Our target is a 3-oxoacyl-ACP synthase from Flammeovirga, and we start with a 69-residue minibinder.

The target: MKDLFITDSIHLSNNKITYRGEDAHFEAEDLKQFLKKVYKSLELSYSKFFKMDLMSKAGVLATEFLVRNNNLIEKYNDDEVGLVFVNKSASLDTDQQHHDTIKEASAYFPSPSIFVYTLPNIVMGEVCIKHKWNGEQQFFIQDTMDLPFLYENVVQTFQSTSTKACIFGWVDCFESQLNVKLVLVEKGSENDTPFALKQLESIF

The starting binder: GEEELVIFVLAFMRDEDGNLRYFLIVLRDGEYRAAELTAEELEYYRELRRKGDYSRINELFDELREAQQ

Here is the predicted structure of the unmutated complex.
């Protein structure tokens, strides 16, 4: 789709943020301390953050970089920002309030009643609650990103829903290994990176 | 406070046999609930999203939950 562009991107990994071509390193003893330091560096005032599991904390923080630096709240209505998150693991790190339920979900995909507590869904919920978004949200469980398939799904959200911007990418935290890599997709100009399979393959 | 936030999430996964399964997850009244969709129900949900008919999506979800109990 030729009018869609990647207008921003963010990568959070252990003790490190890569944003707009620059790396910021944080001295931290563990992921919880790292994410708390990132929270403070953004000067956030959102007390609910401290009750979140590690993956939700990371997703909210990564999204915040994209929201604040692209003025997403002012640019778009509540149903115009969509999310498409991809994750390999259904359950995450031991610092989770729903640890037992999430741990069982990671072993298999259980009935719908247990499925709601998978960590990818919880991350999207926390992001949407914070920003009051009710646009199109999708998550996919995949061993590796199936970029042709995912590309078509993101394009479909712009064509088939009220979506005018989409935050798309990989959100994973397993055995204290954090990998959150998100791109912001929206209409743009030829000065922006095209939202196209070739560019996605170089990013992911 | 303000209008209650209702969040609709589509979840996609493949089962052991490689068949694609679809779930509609709804955050409503502070609680997450899920229902499985057939391919036909997924297309209906997408049509309702295109129309912005969120009230009918809530009704569809409640009907699916009742049927799957």
């Amino acid at each position: 789709m030729k009018d869609l562009f990647i207008t921003d991107s963010i990568h959070l990994s252990n003790n490190k943020i890569t944003y707009r071509g620059e790396d910021a390193h944080f001295e931290a003893e563990d992921l919880k301390q790292f994410l708390k330091k990132v929270y403070k560096s953004l000067e956030l005032s959102y007390s609910k953050f401290f009750k979140m599991d590690l993956m939700s904390k990371a997703g909210v923080l990564a999204t915040e970089f994209l929201v604040r630096n692209n003025n997403l709240i002012e640019k778009y209505n509540d149903d115009e920002v969509g999310l498409v998150f991809v994750n390999k693991s259904a359950s995450l790190d031991t610092d989770q309030q729903h640890h037992d339920t999430i741990k069982e979900a990671s072993a298999y995909f259980p009935s719908p009643s247990i499925f709601v507590y998978t960590l990818p869904n919880i991350v999207m919920g926390e992001v949407c609650i914070k920003h009051k978004w009710n646009g199109e949200q999708q998550f996919f469980i995949q061993d590796t990103m199936d970029l042709p398939f995912l590309y078509e799904n993101v394009v479909q959200t712009f064509q088939s829903t009220s979506t005018k911007a989409c935050i798309f990418g990989w959100v994973d935290c397993f055995e204290s290994q954090l990998n959150v890599k998100l791109v912001l997709v929206e209409k743009g100009s030829e000065n922006d990176t095209p939202f196209a399979l070739k560019q996605l393959e170089s990013i992911f | 406070g303000e209008e209650e936030l209702v969040i609709f999430v589509l979840a996609f996964m493949r089962d052991e046999d490689g068949n694609l399964r679809y779930f509609l997850i709804v955050l409503r009244d502070g609680e997450y609930r899920a229902a499985e969709l057939t391919a036909e129900e997924l297309e209906y949900y997408r049509e309702l999203r295109r129309k912005g008919d969120y009230s009918r999506i809530n009704e569809l979800f409640d009907e699916l939950r009742e049927a799957q109990q």

Every structure and binding effect here is computed, not measured.

The binder's first strand pairs with a target strand, with backbone hydrogen bonds from L10 and F12 to target Q137, F139 and I141. Side chains from the binder's sheet cover a largely hydrophobic patch around target P112, F115 and I129, while the binder's R46 and R49 make polar contacts from its first helix. Each round modifies the template, our best design so far.

## Round 1

Together, L5→M, Y32→P and R46→L leave the binder's predicted hold looser. M5 keeps leucine's contacts with target I129 and K132, but P32 loses target N121, and L46 cannot hydrogen-bond to target Q156. Proline suits strands poorly and may be the problem, though we cannot separate the substitutions here.

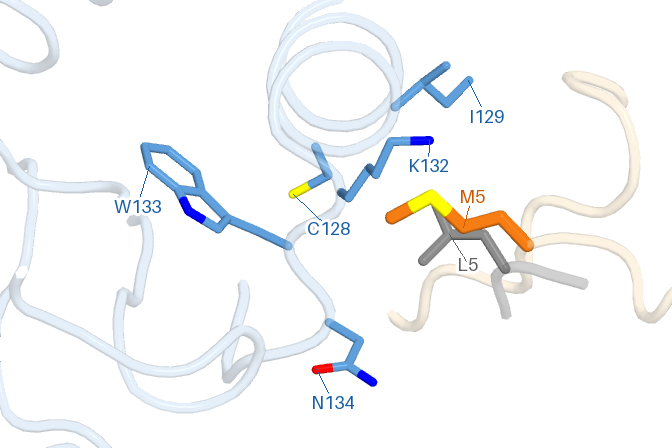
L5→M near target I129 and K132, with the old side chain gray, the new one orange and target residues blue. Here and below, any dashes link polar atoms that lie close in one sampled model; the text goes by what most predictions agree on, which may be fewer bonds.

## Round 2

It seems from the prediction that I7→A with R49→M is very unfavorable to binding. I7 rested against target C128, which alanine only grazes. Methionine gives up R49's salt bridge with target E136 and its hydrogen bonds to the backbone of N134 and G135. The binder shifts, and either loss could be responsible.

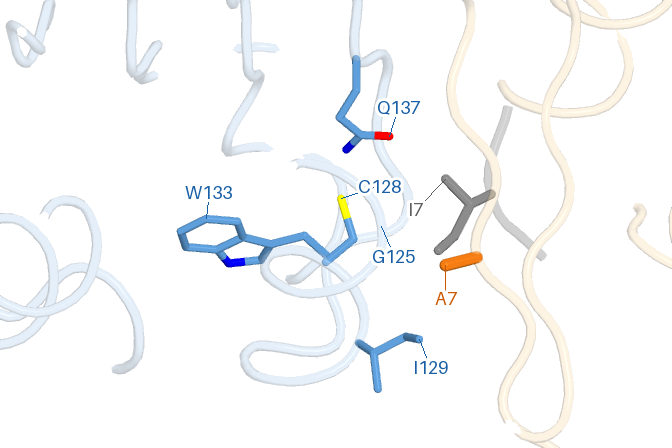
I7→A beside target C128 and I129.

## Round 3

If we made I7→K, I25→V and R46→N, the model says binding would probably be badly compromised. It cannot place this binder reliably, so we have no new contacts to read. One possible cause is a charged lysine where I7 met the nonpolar target C128.

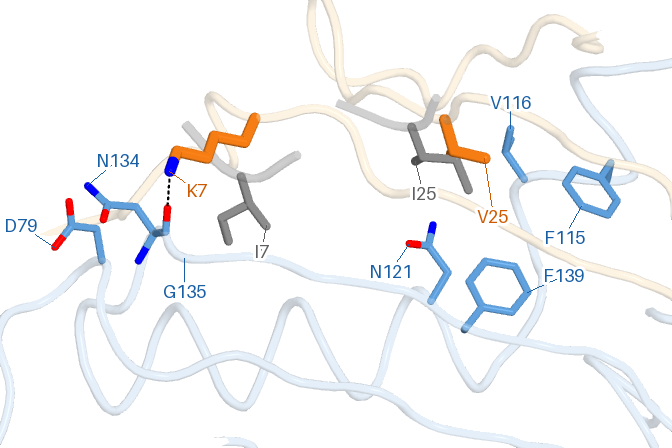
I7→K and I25→V, with target residues including F115, N121 and F139.

## Round 4

L5→M alone tightens the predicted hold. This binder loop residue moves from target I129 and K132 to K132 and W133, and a longer, flexible side chain plausibly reaches the tryptophan better. The loss in round 1 therefore likely involved the other substitutions. M5 joins the template.

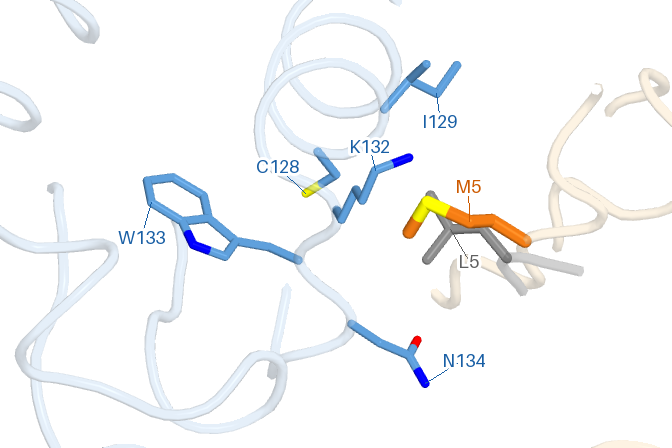
L5→M among target I129, K132 and W133.

## Round 5

In the template, E16→Y, F23→I and R46→L appear strongly unfavorable to predicted binding. Loop residue E16 brushed target I102, K103 and S106, whereas tyrosine finds no lasting partner. I23 still meets target F115 and adds P112, but has no aromatic ring, and L46 again forfeits the hydrogen bond to target Q156. Any of these could contribute.

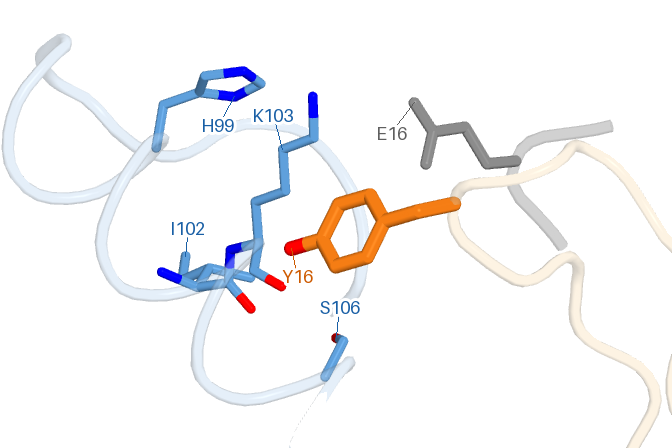
E16→Y near target I102, K103 and S106.

## Round 6

With E16→K and L20→I, we would expect binding to be compromised. I20 keeps leucine's contact with target F149, while K16 loses glutamate's light contacts. Reversing the charge near target K103 may hurt, but the pair leaves that unproven.

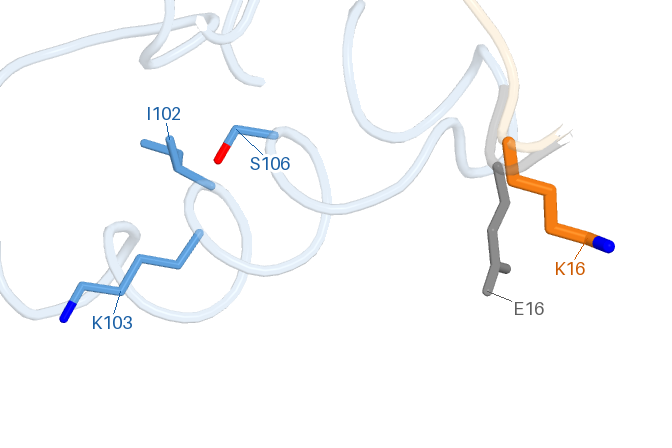
E16→K near target I102, K103 and S106.

## Round 7

R14→M and Y32→I loosen the modelled hold. M14 loses arginine's faint contact with target F149. On the binder's third strand, I32 keeps target V116 but not N121, and the binder's L27 leaves target I129. Proline at 32 came with the same losses, hinting that tyrosine's reach matters.

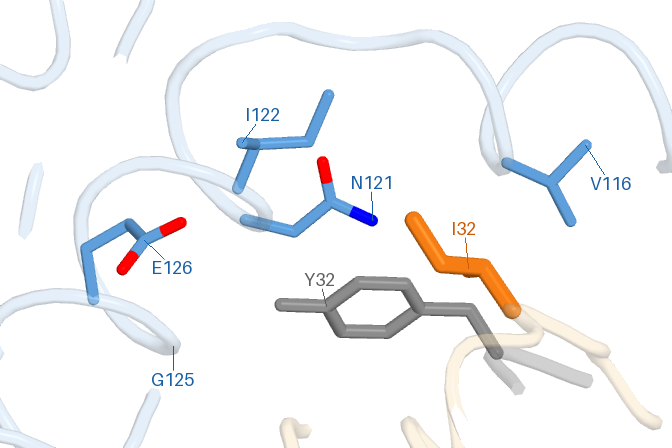
Y32→I beside target V116 and N121.

## Round 8

The pair V9→I and R49→K looks favorable to predicted binding. On the pairing strand, valine touched target Q137 and F139, while the larger isoleucine touches N121, M124 and Q137, perhaps filling the space better. K49 loses the salt bridge to target E136 but keeps the hydrogen bonds to the backbone of N134 and G135. We cannot divide the credit, and both enter the template.

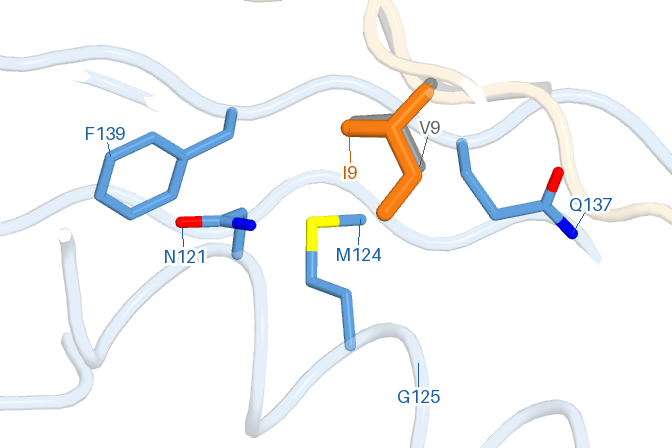
V9→I among target N121, M124, Q137 and F139.

## Round 9

If F23→L were made, predicted binding would suffer greatly. From the binder's second strand, phenylalanine lies against target P112 and F115, whereas leucine only skims F115. This lone substitution suggests that the patch needs a broad aromatic face, and hydrophobicity is not enough.

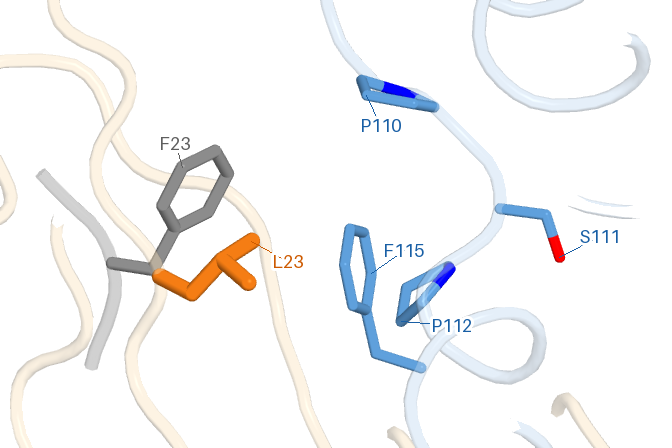
F23→L beside target P112 and F115.

## Round 10

I9→V with F23→Q leaves the computed hold far looser. V9 keeps target M124 and Q137 but loses N121. Polar Q23 abandons target P112 and F115, just grazing F109. Given the previous round, losing the ring is the likelier main cause.

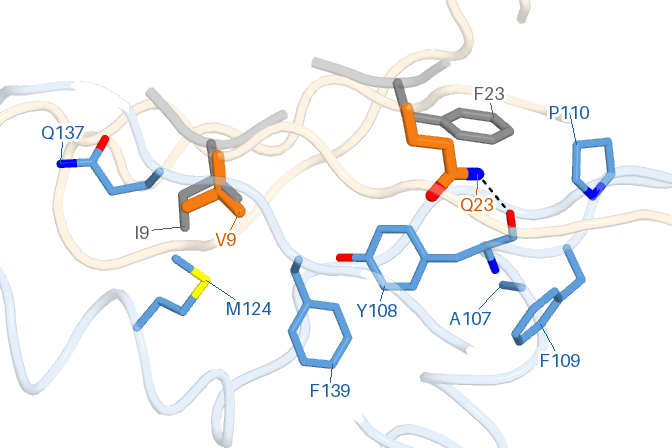
I9→V and F23→Q, with target residues including F109, M124 and Q137.

## Round 11

N58→L seems inconsequential for predicted binding. Neither side chain at this position on the binder's second helix makes lasting contact with the target, which fits the result. The template keeps N58.

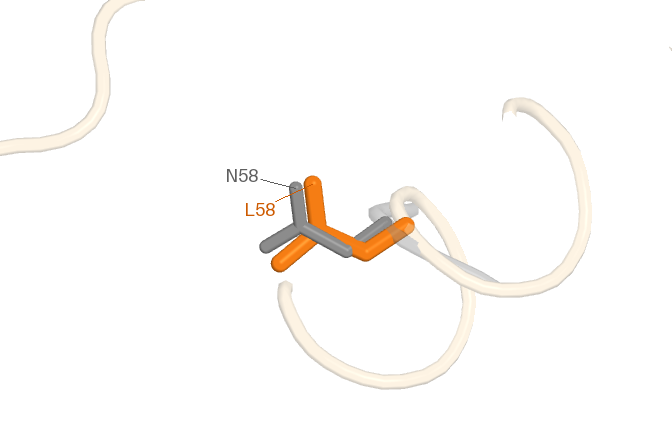
N58→L, with no target residue close enough to draw.

## Round 12

Were we to make L20→E, binding would probably be about the same, the model suggests. Glutamate gives up leucine's contact with target F149, while elsewhere the binder's M5 and Y32 gain contacts. Either the F149 contact matters little or those gains offset it. L20 stays.

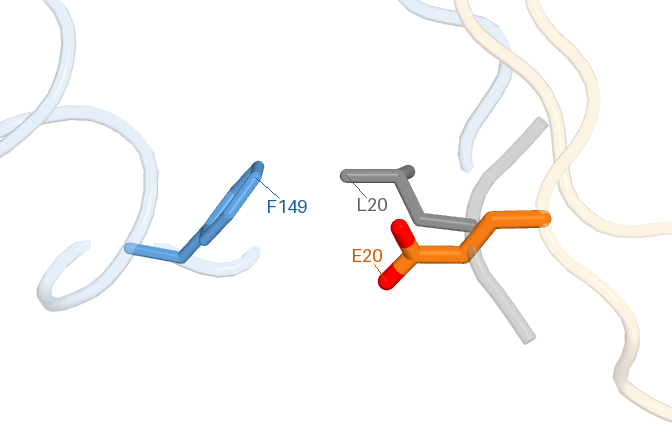
L20→E beside target F149.

## Round 13

F12→R greatly loosens the predicted hold. Phenylalanine lay against target Q138 and F140. Arginine preserves the strand pairing, still touches F140 and even hydrogen-bonds to Q138, while the binder's R14 gains a salt bridge with target D146. Apparently these polar gains cannot replace an aromatic ring against F140.

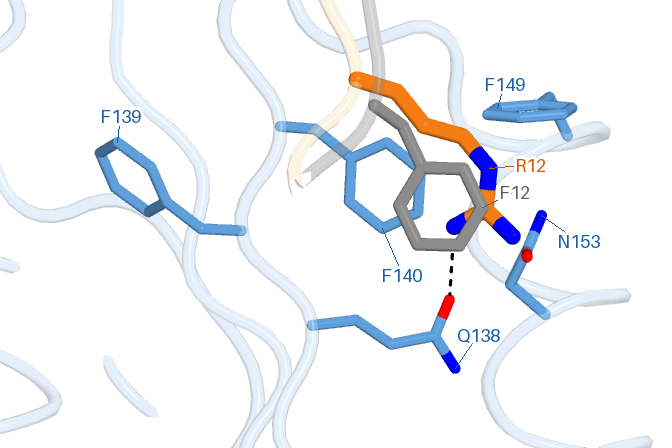
F12→R beside target Q138 and F140.

## Round 14

I9→H comes out as unfavorable to computed binding. Histidine keeps isoleucine's partners, target N121, M124 and Q137, and adds hydrogen bonds to N121 and Q137. But the binder's I7 and L27 lose target C128 and I129, so the polar ring may disturb the neighboring hydrophobic fit.

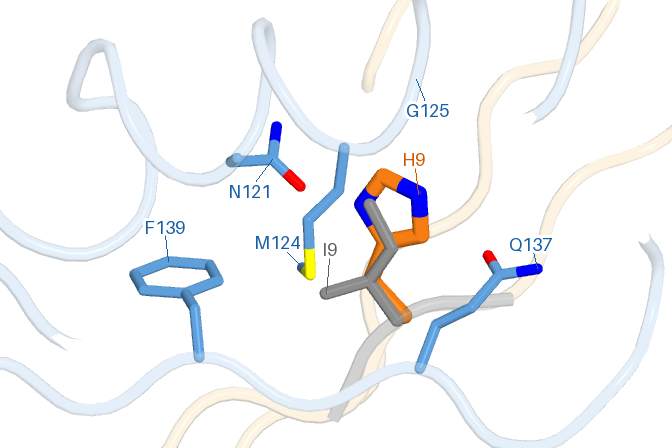
I9→H among target N121, M124 and Q137.

## Round 15

With A11→D and F12→L, we would expect severely compromised binding. A11 touched target F115, and aspartate loses that contact while bringing charge to a nonpolar spot. L12 keeps target F140 but loses Q138 and the backbone bond to I141. The binder shifts, and both substitutions are plausible causes.

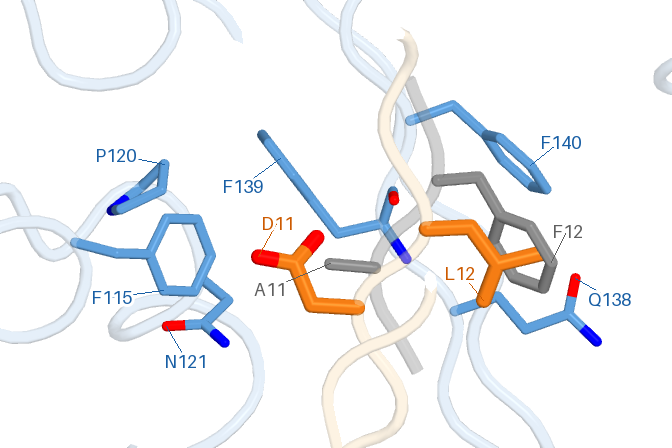
F12→L and A11→D near target F115, F139 and F140.

## Round 16

F8→Y, M13→I and I25→E leave the predicted hold looser. Y8 brushes target Q137 as phenylalanine did, and I13 keeps target F115 while adding I141. E25 gains a hydrogen bond to target N121 but loses F115. Charge beside that hydrophobic patch may be costly, though its effect is not isolated.

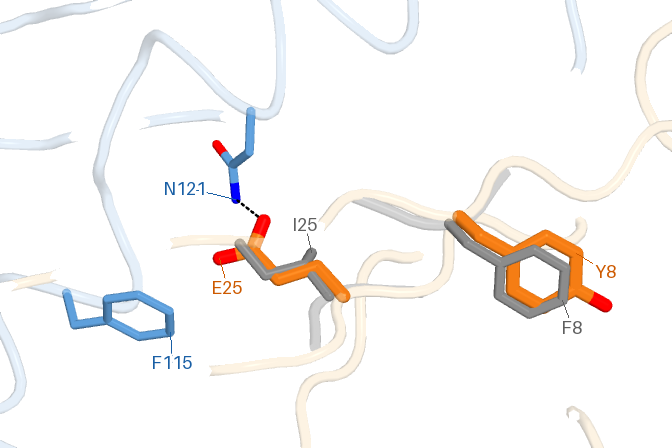
I25→E and F8→Y, with target F115 and N121.

## Round 17

It seems that R21→V, R46→K and N58→L together favor predicted binding. Binder positions 21 and 58 make no lasting target contact before or after, and K46 drops arginine's glancing contacts with target E136, Q138, N153 and Q156. The binder's Y32 gains target G125, but the contacts do not really explain the improvement. All three enter the template.

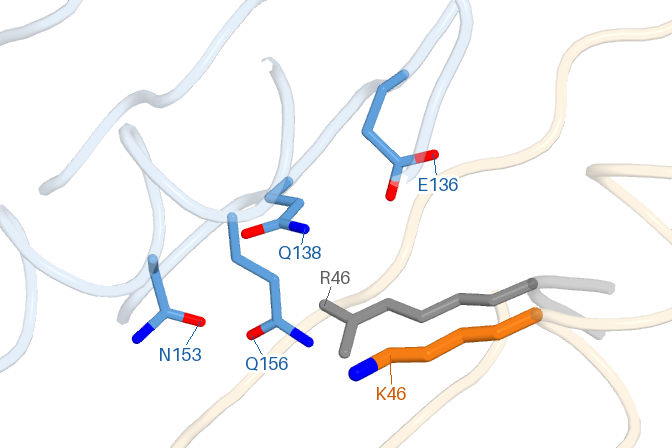
R46→K near target E136, Q138, N153 and Q156.

## Round 18

If M13→P were made, binding would probably be compromised in the model. Methionine touches target I141, and proline trades this for F109 and F115. Despite new contacts elsewhere, a rigid residue with no backbone NH may strain the pairing strand. M13 stays.

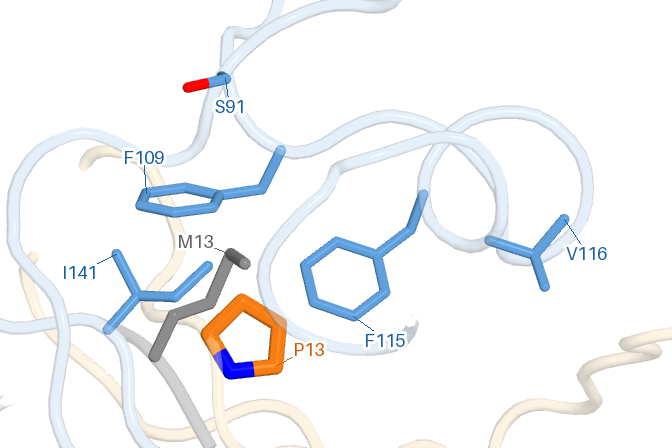
M13→P near target F109, F115 and I141.

## What this target wants

The best design comes from round 17 and is predicted to bind far better than the start, with a confidently modelled interface. It carries L5→M, V9→I, R21→V, R46→K, R49→K and N58→L.

Its sequence: GEEEMVIFILAFMRDEDGNLVYFLIVLRDGEYRAAELTAEELEYYKELKRKGDYSRILELFDELREAQQ

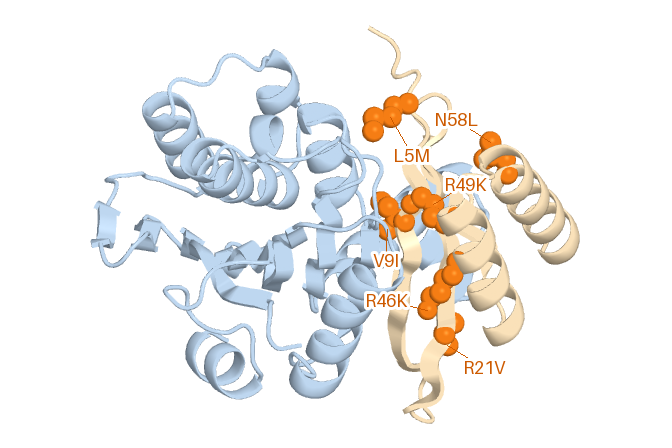
The final complex, with the target pale blue, the binder pale orange and side chains that differ from the start as orange spheres.

The predictions favor a binder whose first strand pairs with target Q137 to I141 through L10 and F12, with hydrophobic side chains around it. They favor methionine at binder position 5, against target K132 and W133, and isoleucine at 9, against N121, M124 and Q137. Phenylalanine is preferred at 12, beside target F140, and at 23, although F23's contacts with target P112 and F115 are not evident in the final model.

On weaker evidence, from combined substitutions, they favor keeping the binder's I7, A11, I25 and Y32, and a basic residue at 49 that can hydrogen-bond to the backbone of target G135. Binder positions 20 and 58 look tolerant. What to avoid, by these predictions, is proline in the binder's strands, loss of the aromatic rings at 12 and 23, and trading a hydrophobic fit for extra hydrogen bonds.